Client: The target is a putative mediator of RNA polymerase II transcription subunit 11 from Dictyosteliaceae.
Target sequence: MNSLSILNNIEDKVVEAINTAALSLESLSASLDIENTNENFSKFQTQSDKFYNLVKKDIHKGLIDFIDSMTDIAPFDHSSYLKKSELEVSHNFTEIILSHLEDLNNIVENNQEKQEKEKQEKEKLEKEKLEKEKQQSNEMNID
Starting binder, a 64-residue minibinder: SRERLEEATRRAREEAEEAAERLRPRPPDKAERIERALEELERAENAVEVLRAIENFLGIFNGR

Co-folded model of the target and the binder:
Amino acid sequence: MNSLSILNNIEDKVVEAINTAALSLESLSASLDIENTNENFSKFQTQSDKFYNLVKKDIHKGLIDFIDSMTDIAPFDHSSYLKKSELEVSHNFTEIILSHLEDLNNIVENNQEKQEKEKQEKEKLEKEKLEKEKQQSNEMNID
Amino acid sequence: SRERLEEATRRAREEAEEAAERLRPRPPDKAERIERALEELERAENAVEVLRAIENFLGIFNGR
């Protein structure tokens, strides 16, 4: 699997994690209803655990493994170089690496204009859906 | 896959807002943590920030 293919797979896991989180939050809200309170709270806990495992095992570990594979293709192999690589891996690098992944995703997107049009269209749909009234949760109550 | 990321993020924001709305009056000792976590999720600009904000939000209710 080449480098771009590996990052695309990790991105798919990020999407799956966020979707799992949304399901977990839906279950949490449903657990507040009198019917099936225990069942819905158990779903919340299970889906939250799945979310944490996706982040830790598929996303974080996947990025660590990706970085390790890039170290294997370094021009020379010295023990001091290997120690440097370990130090880079040990510094809060999950957040840094995921930030780099987002930067790569933005570059691949290509079209800021197209993206803005789609975003604007989503906002219109969300507005219509919310019915508005006092949806000022967006402070974007613009006339 | 970018559209999938954006849609998943939008849904997670909607569900977090719904959960917070229903929970805010019940656990008053957590109300400020909930508001801060919602603000972090709303202000997130990339996938890393979204994942971290969601992790923080879920932690309020999982004892993490």
The structures and binding effects discussed here are all predicted, and they could be wrong. The first variant changes Glu3 to Asp, near the start of the binder's helix 1. What does that do?

Consultant: It is predicted to be neutral, so the starting design remains the parent. Neither side chain has a steady contact with the target, and both are acidic, which may be why little changes. The modelled pose does shift: the binder's Arg2 loses its salt bridge with the target's Glu109, while Arg26 and Asn46 lose their packing on the target's Leu32 and Glu102.

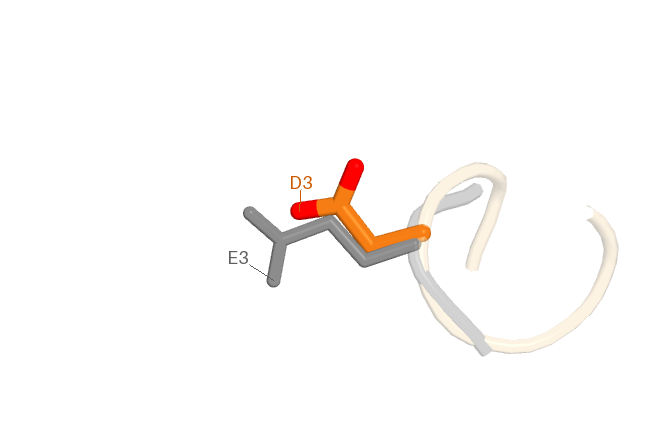
Close-up of Glu3 to Asp, with the old side chain in gray and the new one in orange; no target residue, which would be blue, is close enough to be drawn. These views use one predicted model apiece and draw its polar contacts as dashes; the text counts only contacts that most of the models share.

Client: Next is Leu58 to Tyr, on the binder's helix 3.

Consultant: A large predicted loss, and the parent stands. In the parent, Leu58 packs on the target's Leu25 and Phe51. With Tyr there, the model no longer settles on a trustworthy placement for the binder, so there are no new contacts to read. Tyr is bulkier than Leu and carries a polar hydroxyl, which probably suits this greasy spot poorly.

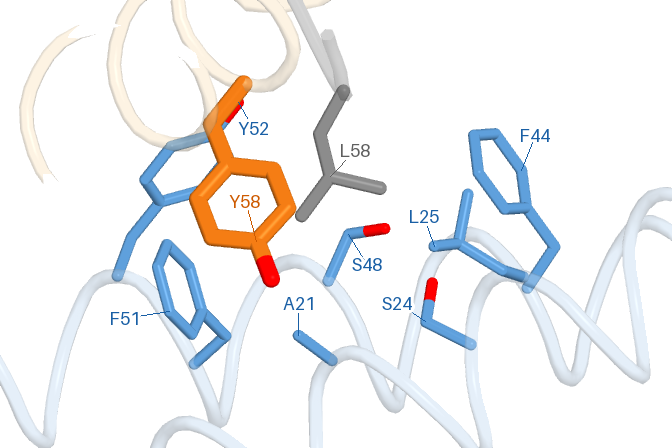
Close-up of Leu58 to Tyr, with target residues including Leu25, Phe51 and Tyr52.

Client: Now two substitutions together: Leu51 to Ala on helix 3, and Asn62 to Leu in the loop that follows it.

Consultant: The pair is predicted to be strongly deleterious, and the parent is unchanged. Leu51 packs on the target's Val14, Phe51 and Leu98, and Asn62 packs on Phe44. The variant gives no reliable pose. Ala is much smaller than Leu and would likely leave part of that hydrophobic contact unfilled, but the two substitutions came together, so the loss can't be assigned to either.

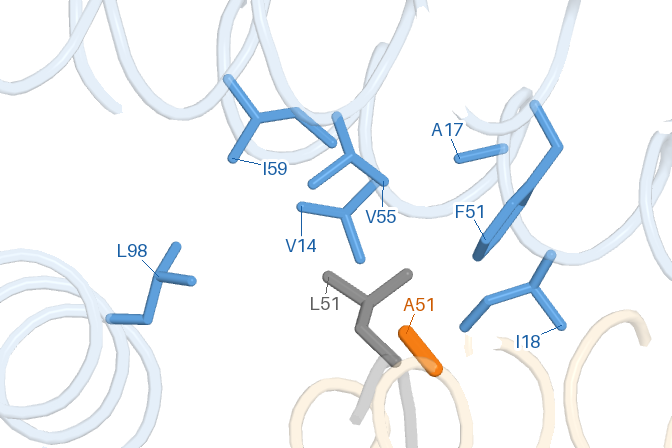
Close-up of Leu51 to Ala, with target residues including Val14, Phe51 and Leu98.

Client: What about Asn62 to Tyr, at that same loop position?

Consultant: This one is predicted to be beneficial, and Tyr62 is carried into a new parent. Asn62 packs only on the target's Phe44. Tyr62 keeps that contact, adds packing on Gln45, Ser48, Asp49 and Tyr52, and hydrogen-bonds to Asp49. A large aromatic side chain with a hydroxyl plausibly suits a patch that mixes aromatic and polar residues. The gain comes despite some losses elsewhere, including salt bridges from the binder's Arg2 and Arg52 to the target's Glu109 and Glu95.

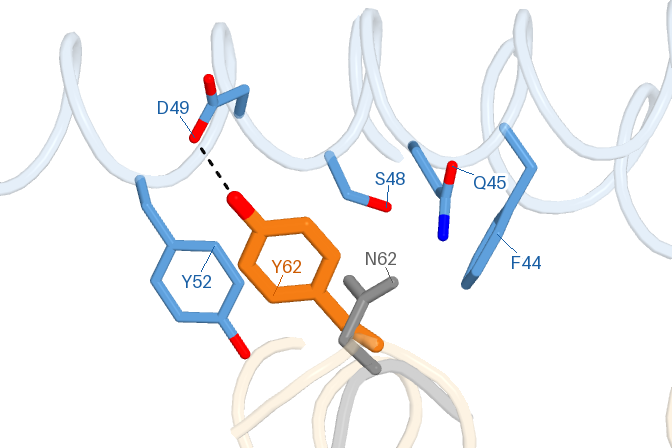
Close-up of Asn62 to Tyr, with the target's Phe44, Gln45, Ser48, Asp49 and Tyr52.

Client: On the Tyr62 parent, take Ser1 to Ala at the binder's first residue together with Arg4 to Leu on helix 1.

Consultant: Together they are predicted to be strongly deleterious, so the parent is kept. Ser1 makes only marginal contact with the target's Glu11. Arg4 does more, forming a salt bridge with Asp12 and packing on Val15. No dependable pose emerges for the variant. Leu cannot replace Arg4's positive charge opposite Asp12, a likely part of the problem, though the pair leaves the separate effects unresolved.

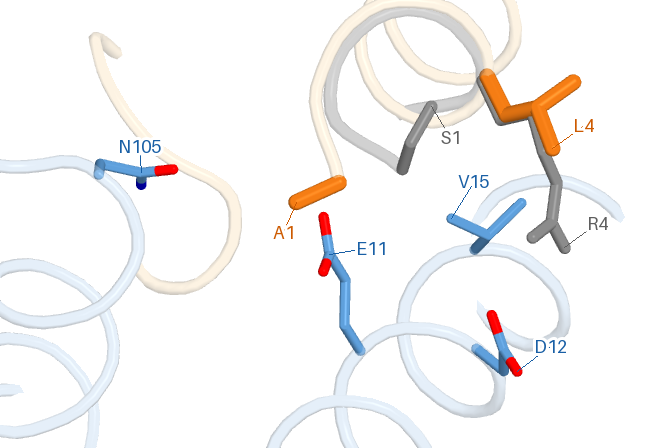
Close-up of Ser1 to Ala and Arg4 to Leu, with target residues including Glu11, Asp12 and Val15.

Client: Another pair, both on helix 3: Ala47 to Phe and Leu51 to Val.

Consultant: Again a large predicted loss, with no change of parent. Ala47 lies at the edge of the interface, just reaching the target's Val14, whereas Leu51 packs on Val14 and Phe51. The variant's placement can't be trusted. Phe may be too bulky for position 47, and Val is a little smaller than Leu at 51, but nothing here separates those two possibilities.

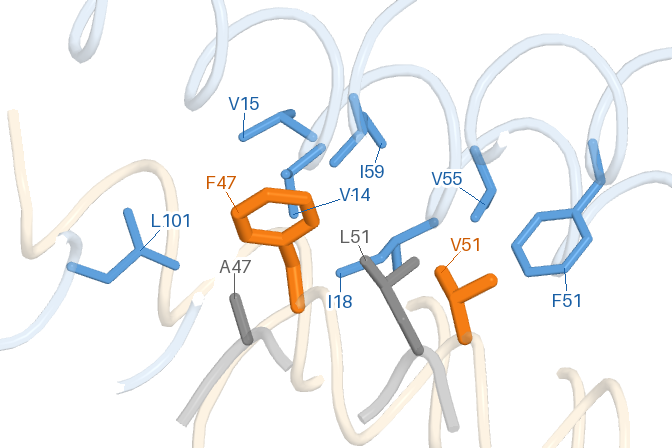
Close-up of Ala47 to Phe and Leu51 to Val, with target residues including Val14 and Phe51.

Client: Glu55 to Leu, also on helix 3, swaps an acidic side chain for a hydrophobic one. How does it fare?

Consultant: It is predicted to be strongly deleterious, and the parent stays. Glu55 packs on the target's Phe51 and Tyr52, and its backbone hydrogen-bonds to Tyr52. The model finds no convincing pose with Leu. The substitution removes a negative charge and a polar group, which may matter here, but the parent's contacts don't show a partner for that charge, so the cause stays open.

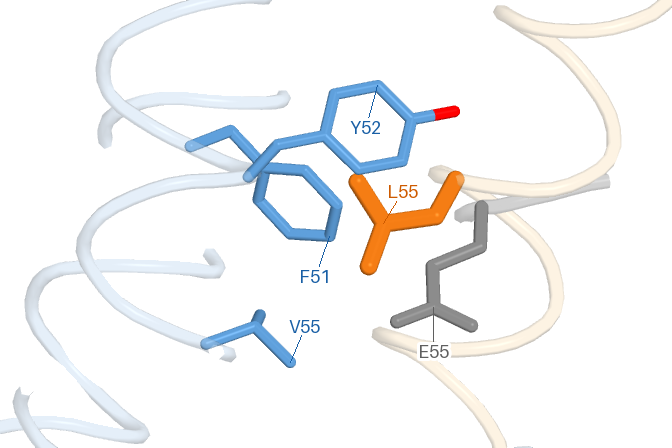
Close-up of Glu55 to Leu, with the target's Phe51, Tyr52 and Val55.

Client: Phe61 to Ile, near the end of helix 3?

Consultant: A large predicted loss, so Phe61 is retained. It packs on the target's Leu28 and Phe44, and the Ile variant has no confidently placed complex. Ile is hydrophobic too, but smaller and not aromatic, so it probably covers these two residues less well.

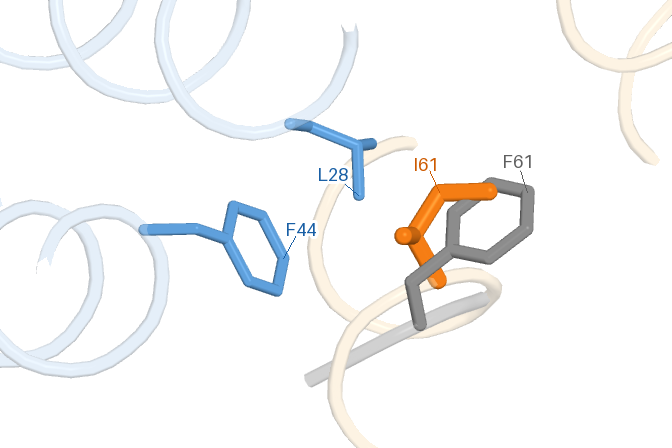
Close-up of Phe61 to Ile, with the target's Leu28 and Phe44.

Client: Back to position 58, this time with Leu58 to Ala.

Consultant: Strongly deleterious, by prediction, and the parent holds. In this parent Leu58 packs on the target's Leu25, Phe51 and Tyr52. Ala leaves the modelled binder without a settled position. It stays nonpolar but gives up most of Leu's bulk, which likely weakens the hydrophobic packing.

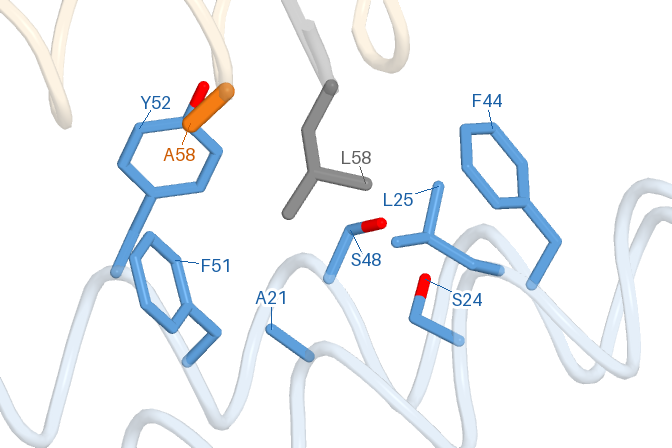
Close-up of Leu58 to Ala, with target residues including Leu25, Phe51 and Tyr52.

Client: Ile54 to Leu on helix 3 only rearranges the same number of carbons. Does it matter?

Consultant: Yes, there is a predicted gain, and Leu54 joins Tyr62 in the new parent. Both Ile and Leu pack on the target's Ile18, Ala21 and Phe51, so the direct contacts don't explain the improvement. Nearby, the binder's Leu58 now also packs on Ala21, while Glu15 loses its packing on Leu25. Leu's different shape may simply fit better.

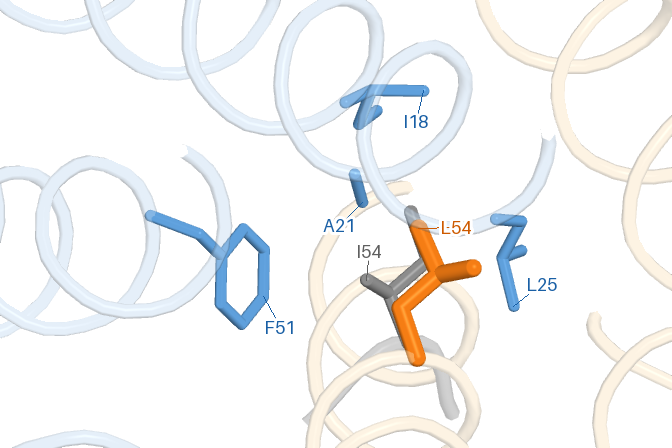
Close-up of Ile54 to Leu, with target residues Ile18, Ala21, Leu25 and Phe51.

Client: With that parent, try Arg64 to His at the binder's last residue.

Consultant: Predicted to be neutral, and not carried forward. Neither Arg64 nor His64 holds a steady contact with the target, which fits the lack of effect. The one change listed elsewhere is that the binder's Arg22 now packs on the target's Leu32.

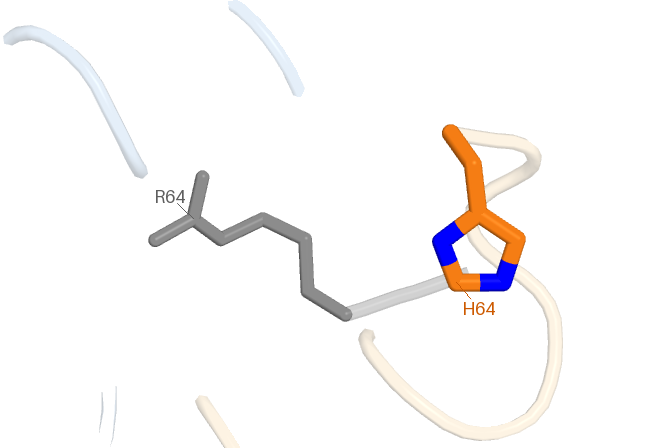
Close-up of Arg64 to His, with no target residue close enough to be drawn.

Client: Leu5 to Phe, on helix 1?

Consultant: No real difference is predicted, so the parent keeps Leu5. Leu5 packs on the target's Val15, while Phe5 packs on Ile18 instead. One hydrophobic contact replaces another, which plausibly explains the even result.

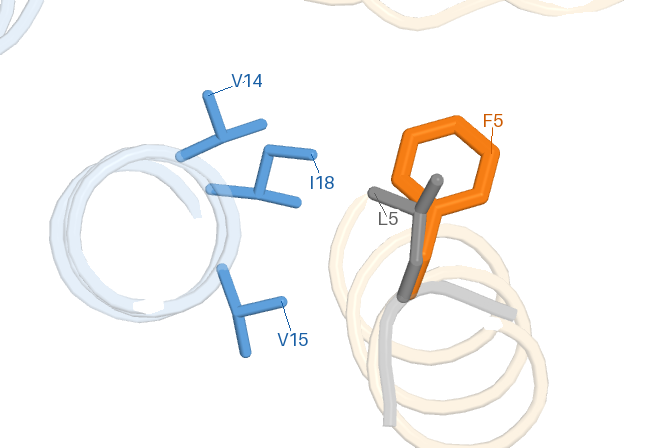
Close-up of Leu5 to Phe, with the target's Val14, Val15 and Ile18.

Client: Ala12 to Asn puts a polar side chain in the middle of helix 1.

Consultant: That is predicted to be strongly deleterious, and Ala12 stays. Ala12 just grazes the target's Ile18, Ala22 and Leu25, all hydrophobic. With Asn, the model can't place the binder with confidence. Asn is both larger and polar, so it is probably a poor match for a close, greasy surface.

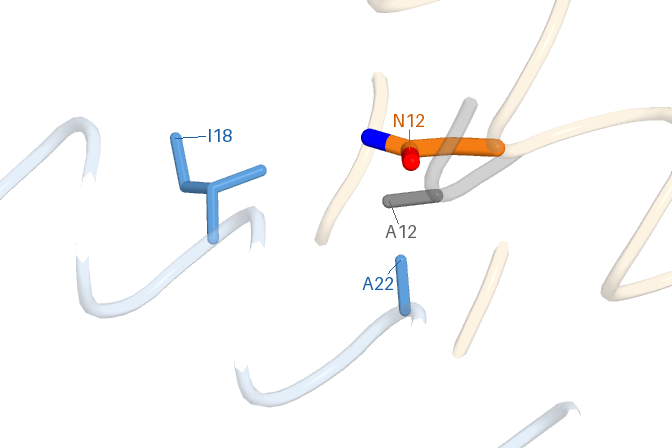
Close-up of Ala12 to Asn, with the target's Ile18 and Ala22.

Client: Now Ala19 to Leu on helix 1, combined with Arg64 to His.

Consultant: The pair brings a predicted gain, and both substitutions enter the new parent, alongside Tyr62 and Leu54. Ala19 offers only a backbone hydrogen bond to the target's Ser29. Leu19 no longer shows that bond but packs on Leu28 and Ser29. His64 still has no steady contact, and it was neutral alone on the same parent, so the improvement probably comes from Leu19's added hydrophobic surface.

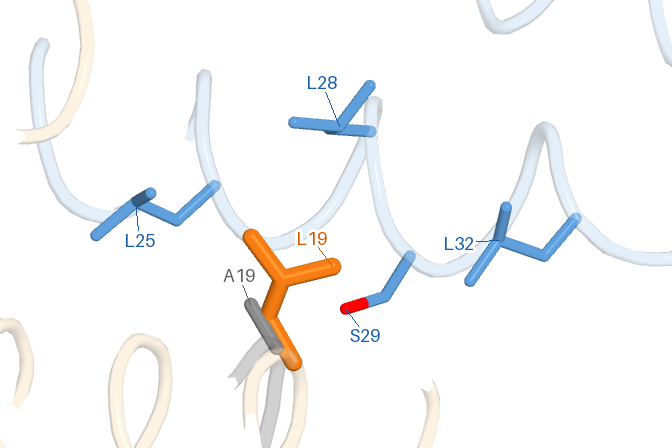
Close-up of Ala19 to Leu, with the target's Leu25, Leu28, Ser29 and Leu32.

Client: From there, Glu15 to Gln on helix 1 together with Leu58 to Phe on helix 3.

Consultant: A large predicted loss, leaving the parent as it is. Gln15 keeps Glu15's packing on the target's Ala22, Leu25 and Glu26 and removes a like charge near Glu26. Phe58 keeps all of Leu58's contacts and adds Ser24 and Phe44. On contacts alone this looks favorable, so they don't account for the result. One visible cost is the backbone hydrogen bond from the binder's Gly59 to the target's Tyr52, which disappears. Which substitution is to blame is unknown.

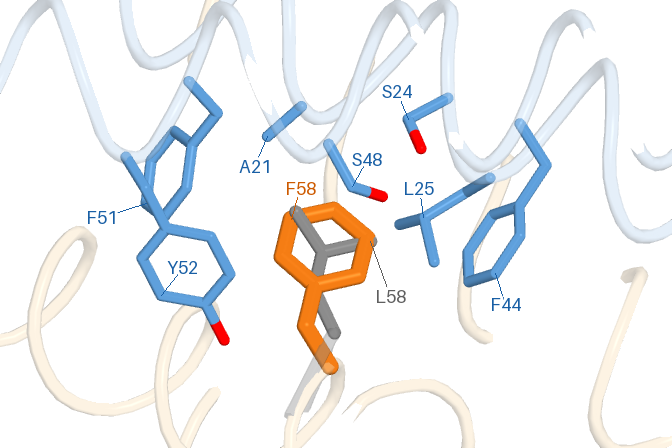
Close-up of Leu58 to Phe, with target residues including Ala21, Leu25, Phe44, Phe51 and Tyr52.

Client: Leu58 to Ile with Phe61 to Ile?

Consultant: Strongly deleterious, according to the predictions, so neither is adopted. Ile58 keeps packing on the target's Ala21, Phe51 and Tyr52 but loses Leu25. Ile61 still reaches Leu28 and Phe44, and the binder's Tyr62 loses its packing on Tyr52. Phe61 to Ile alone was just as damaging in an earlier parent, so it is a likely contributor here, perhaps because the aromatic ring is gone.

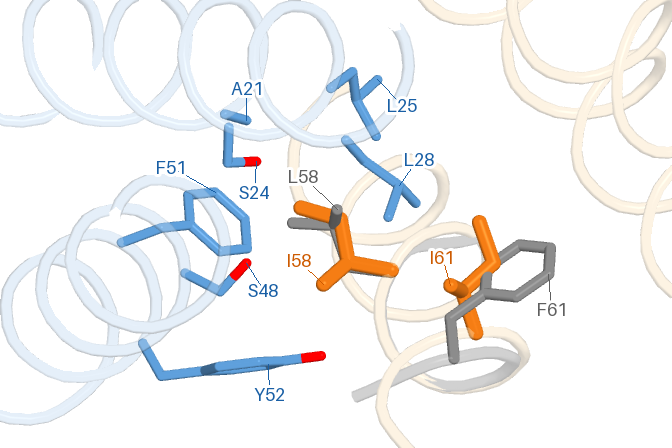
Close-up of Leu58 to Ile and Phe61 to Ile, with target residues including Ala21, Leu25, Leu28, Phe51 and Tyr52.

Client: And Leu58 to Ile with Leu5 to Arg instead?

Consultant: This pair is predicted to be neutral, and the parent doesn't change. Arg5 trades packing on the target's Val15 for a salt bridge with Glu11, a sensible match of opposite charges. Ile58 keeps all four of Leu58's contacts, Ala21, Leu25, Phe51 and Tyr52, and adds Phe44. Ile58 therefore appears tolerable in this setting, though two opposing effects could be cancelling out.

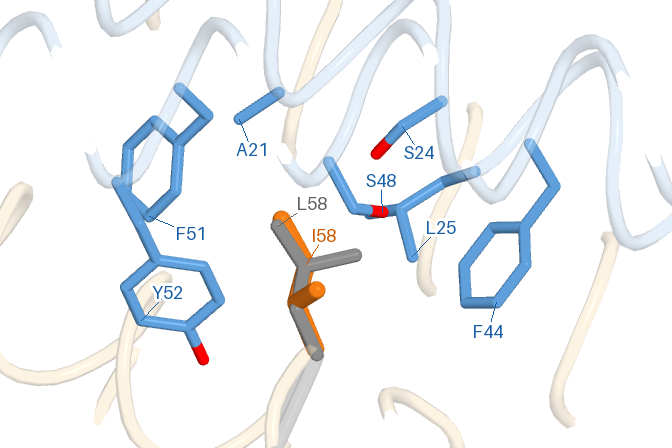
Close-up of Leu58 to Ile, with target residues including Ala21, Leu25, Phe44, Phe51 and Tyr52.

Client: Val48 to Gly, at the start of helix 3, with Phe61 to Ile?

Consultant: A large predicted loss once more, and the parent is retained. Val48 only brushes the target's His100, and Gly48 has similarly slight contact with Leu98 and Glu102. Ile61 keeps Leu28 but loses Phe44, consistent with the smaller side chain reaching less of the surface. Val48 to Gly was never modelled alone, so its share is unknown.

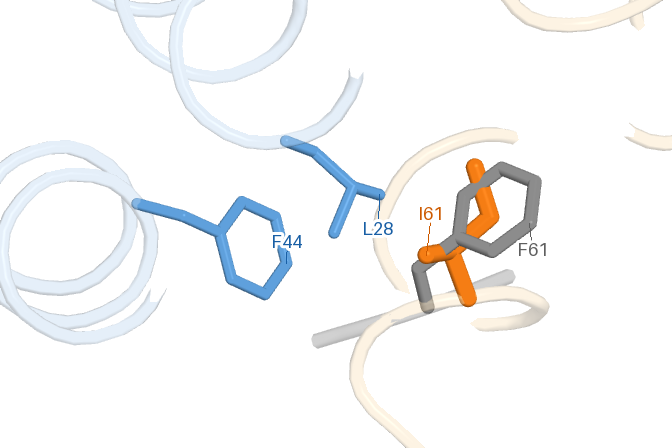
Close-up of Phe61 to Ile, with the target's Leu28 and Phe44.

Client: Which design comes out on top, and what does this target want from a binder?

Consultant: The best is the parent carrying Ala19 to Leu, Ile54 to Leu, Asn62 to Tyr and Arg64 to His, with a large predicted gain over the starting design.
Final binder sequence: SRERLEEATRRAREEAEELAERLRPRPPDKAERIERALEELERAENAVEVLRALENFLGIFYGH

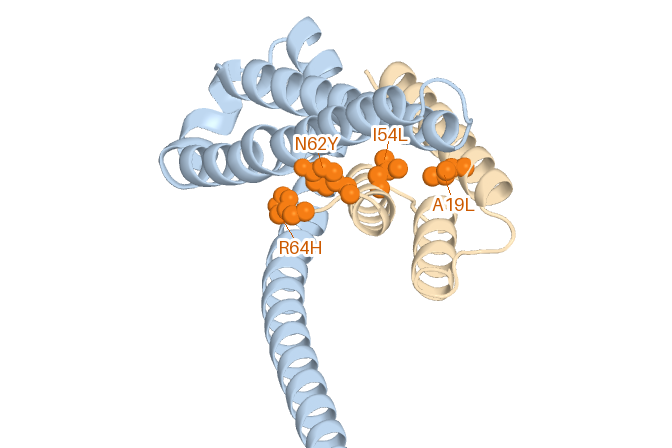
The whole final complex, with the target in pale blue, the binder in pale orange, and the side chains that differ from the start as orange spheres.

The predictions favor a hydrophobic core on the binder's helix 3, set against the target's Ile18, Ala21, Leu25, Leu28, Phe44 and Phe51. Position 54 prefers Leu to Ile. Position 58 wants a mid-sized aliphatic side chain: Leu is the safe choice, Ile passed in one pair, and Ala and Tyr each did badly alone. Phe58 failed only alongside another substitution, so it remains in doubt. Position 61 calls for Phe, since Ile brought a large predicted loss alone and in both pairs. Leu51 is best kept, though its replacements were only tried in combinations.

Beside that core, position 62 favors Tyr, which can pack on Phe44 and Tyr52 and hydrogen-bond to Asp49. Glu55 should stay, even though the contacts don't fully say why.

On helix 1, keep Ala12 small and nonpolar, and favor Leu at 19, where the benefit is inferred from a pair. Arg4, facing Asp12, is also worth keeping, with less certainty. Position 5 is forgiving: Phe was neutral alone, and Arg was neutral in a pair. Glu3 to Asp and Arg64 to His were neutral too, at positions without steady target contact.

Avoid shrinking or adding polarity to side chains buried against the hydrophobic patch, and don't judge a substitution by its contact list alone.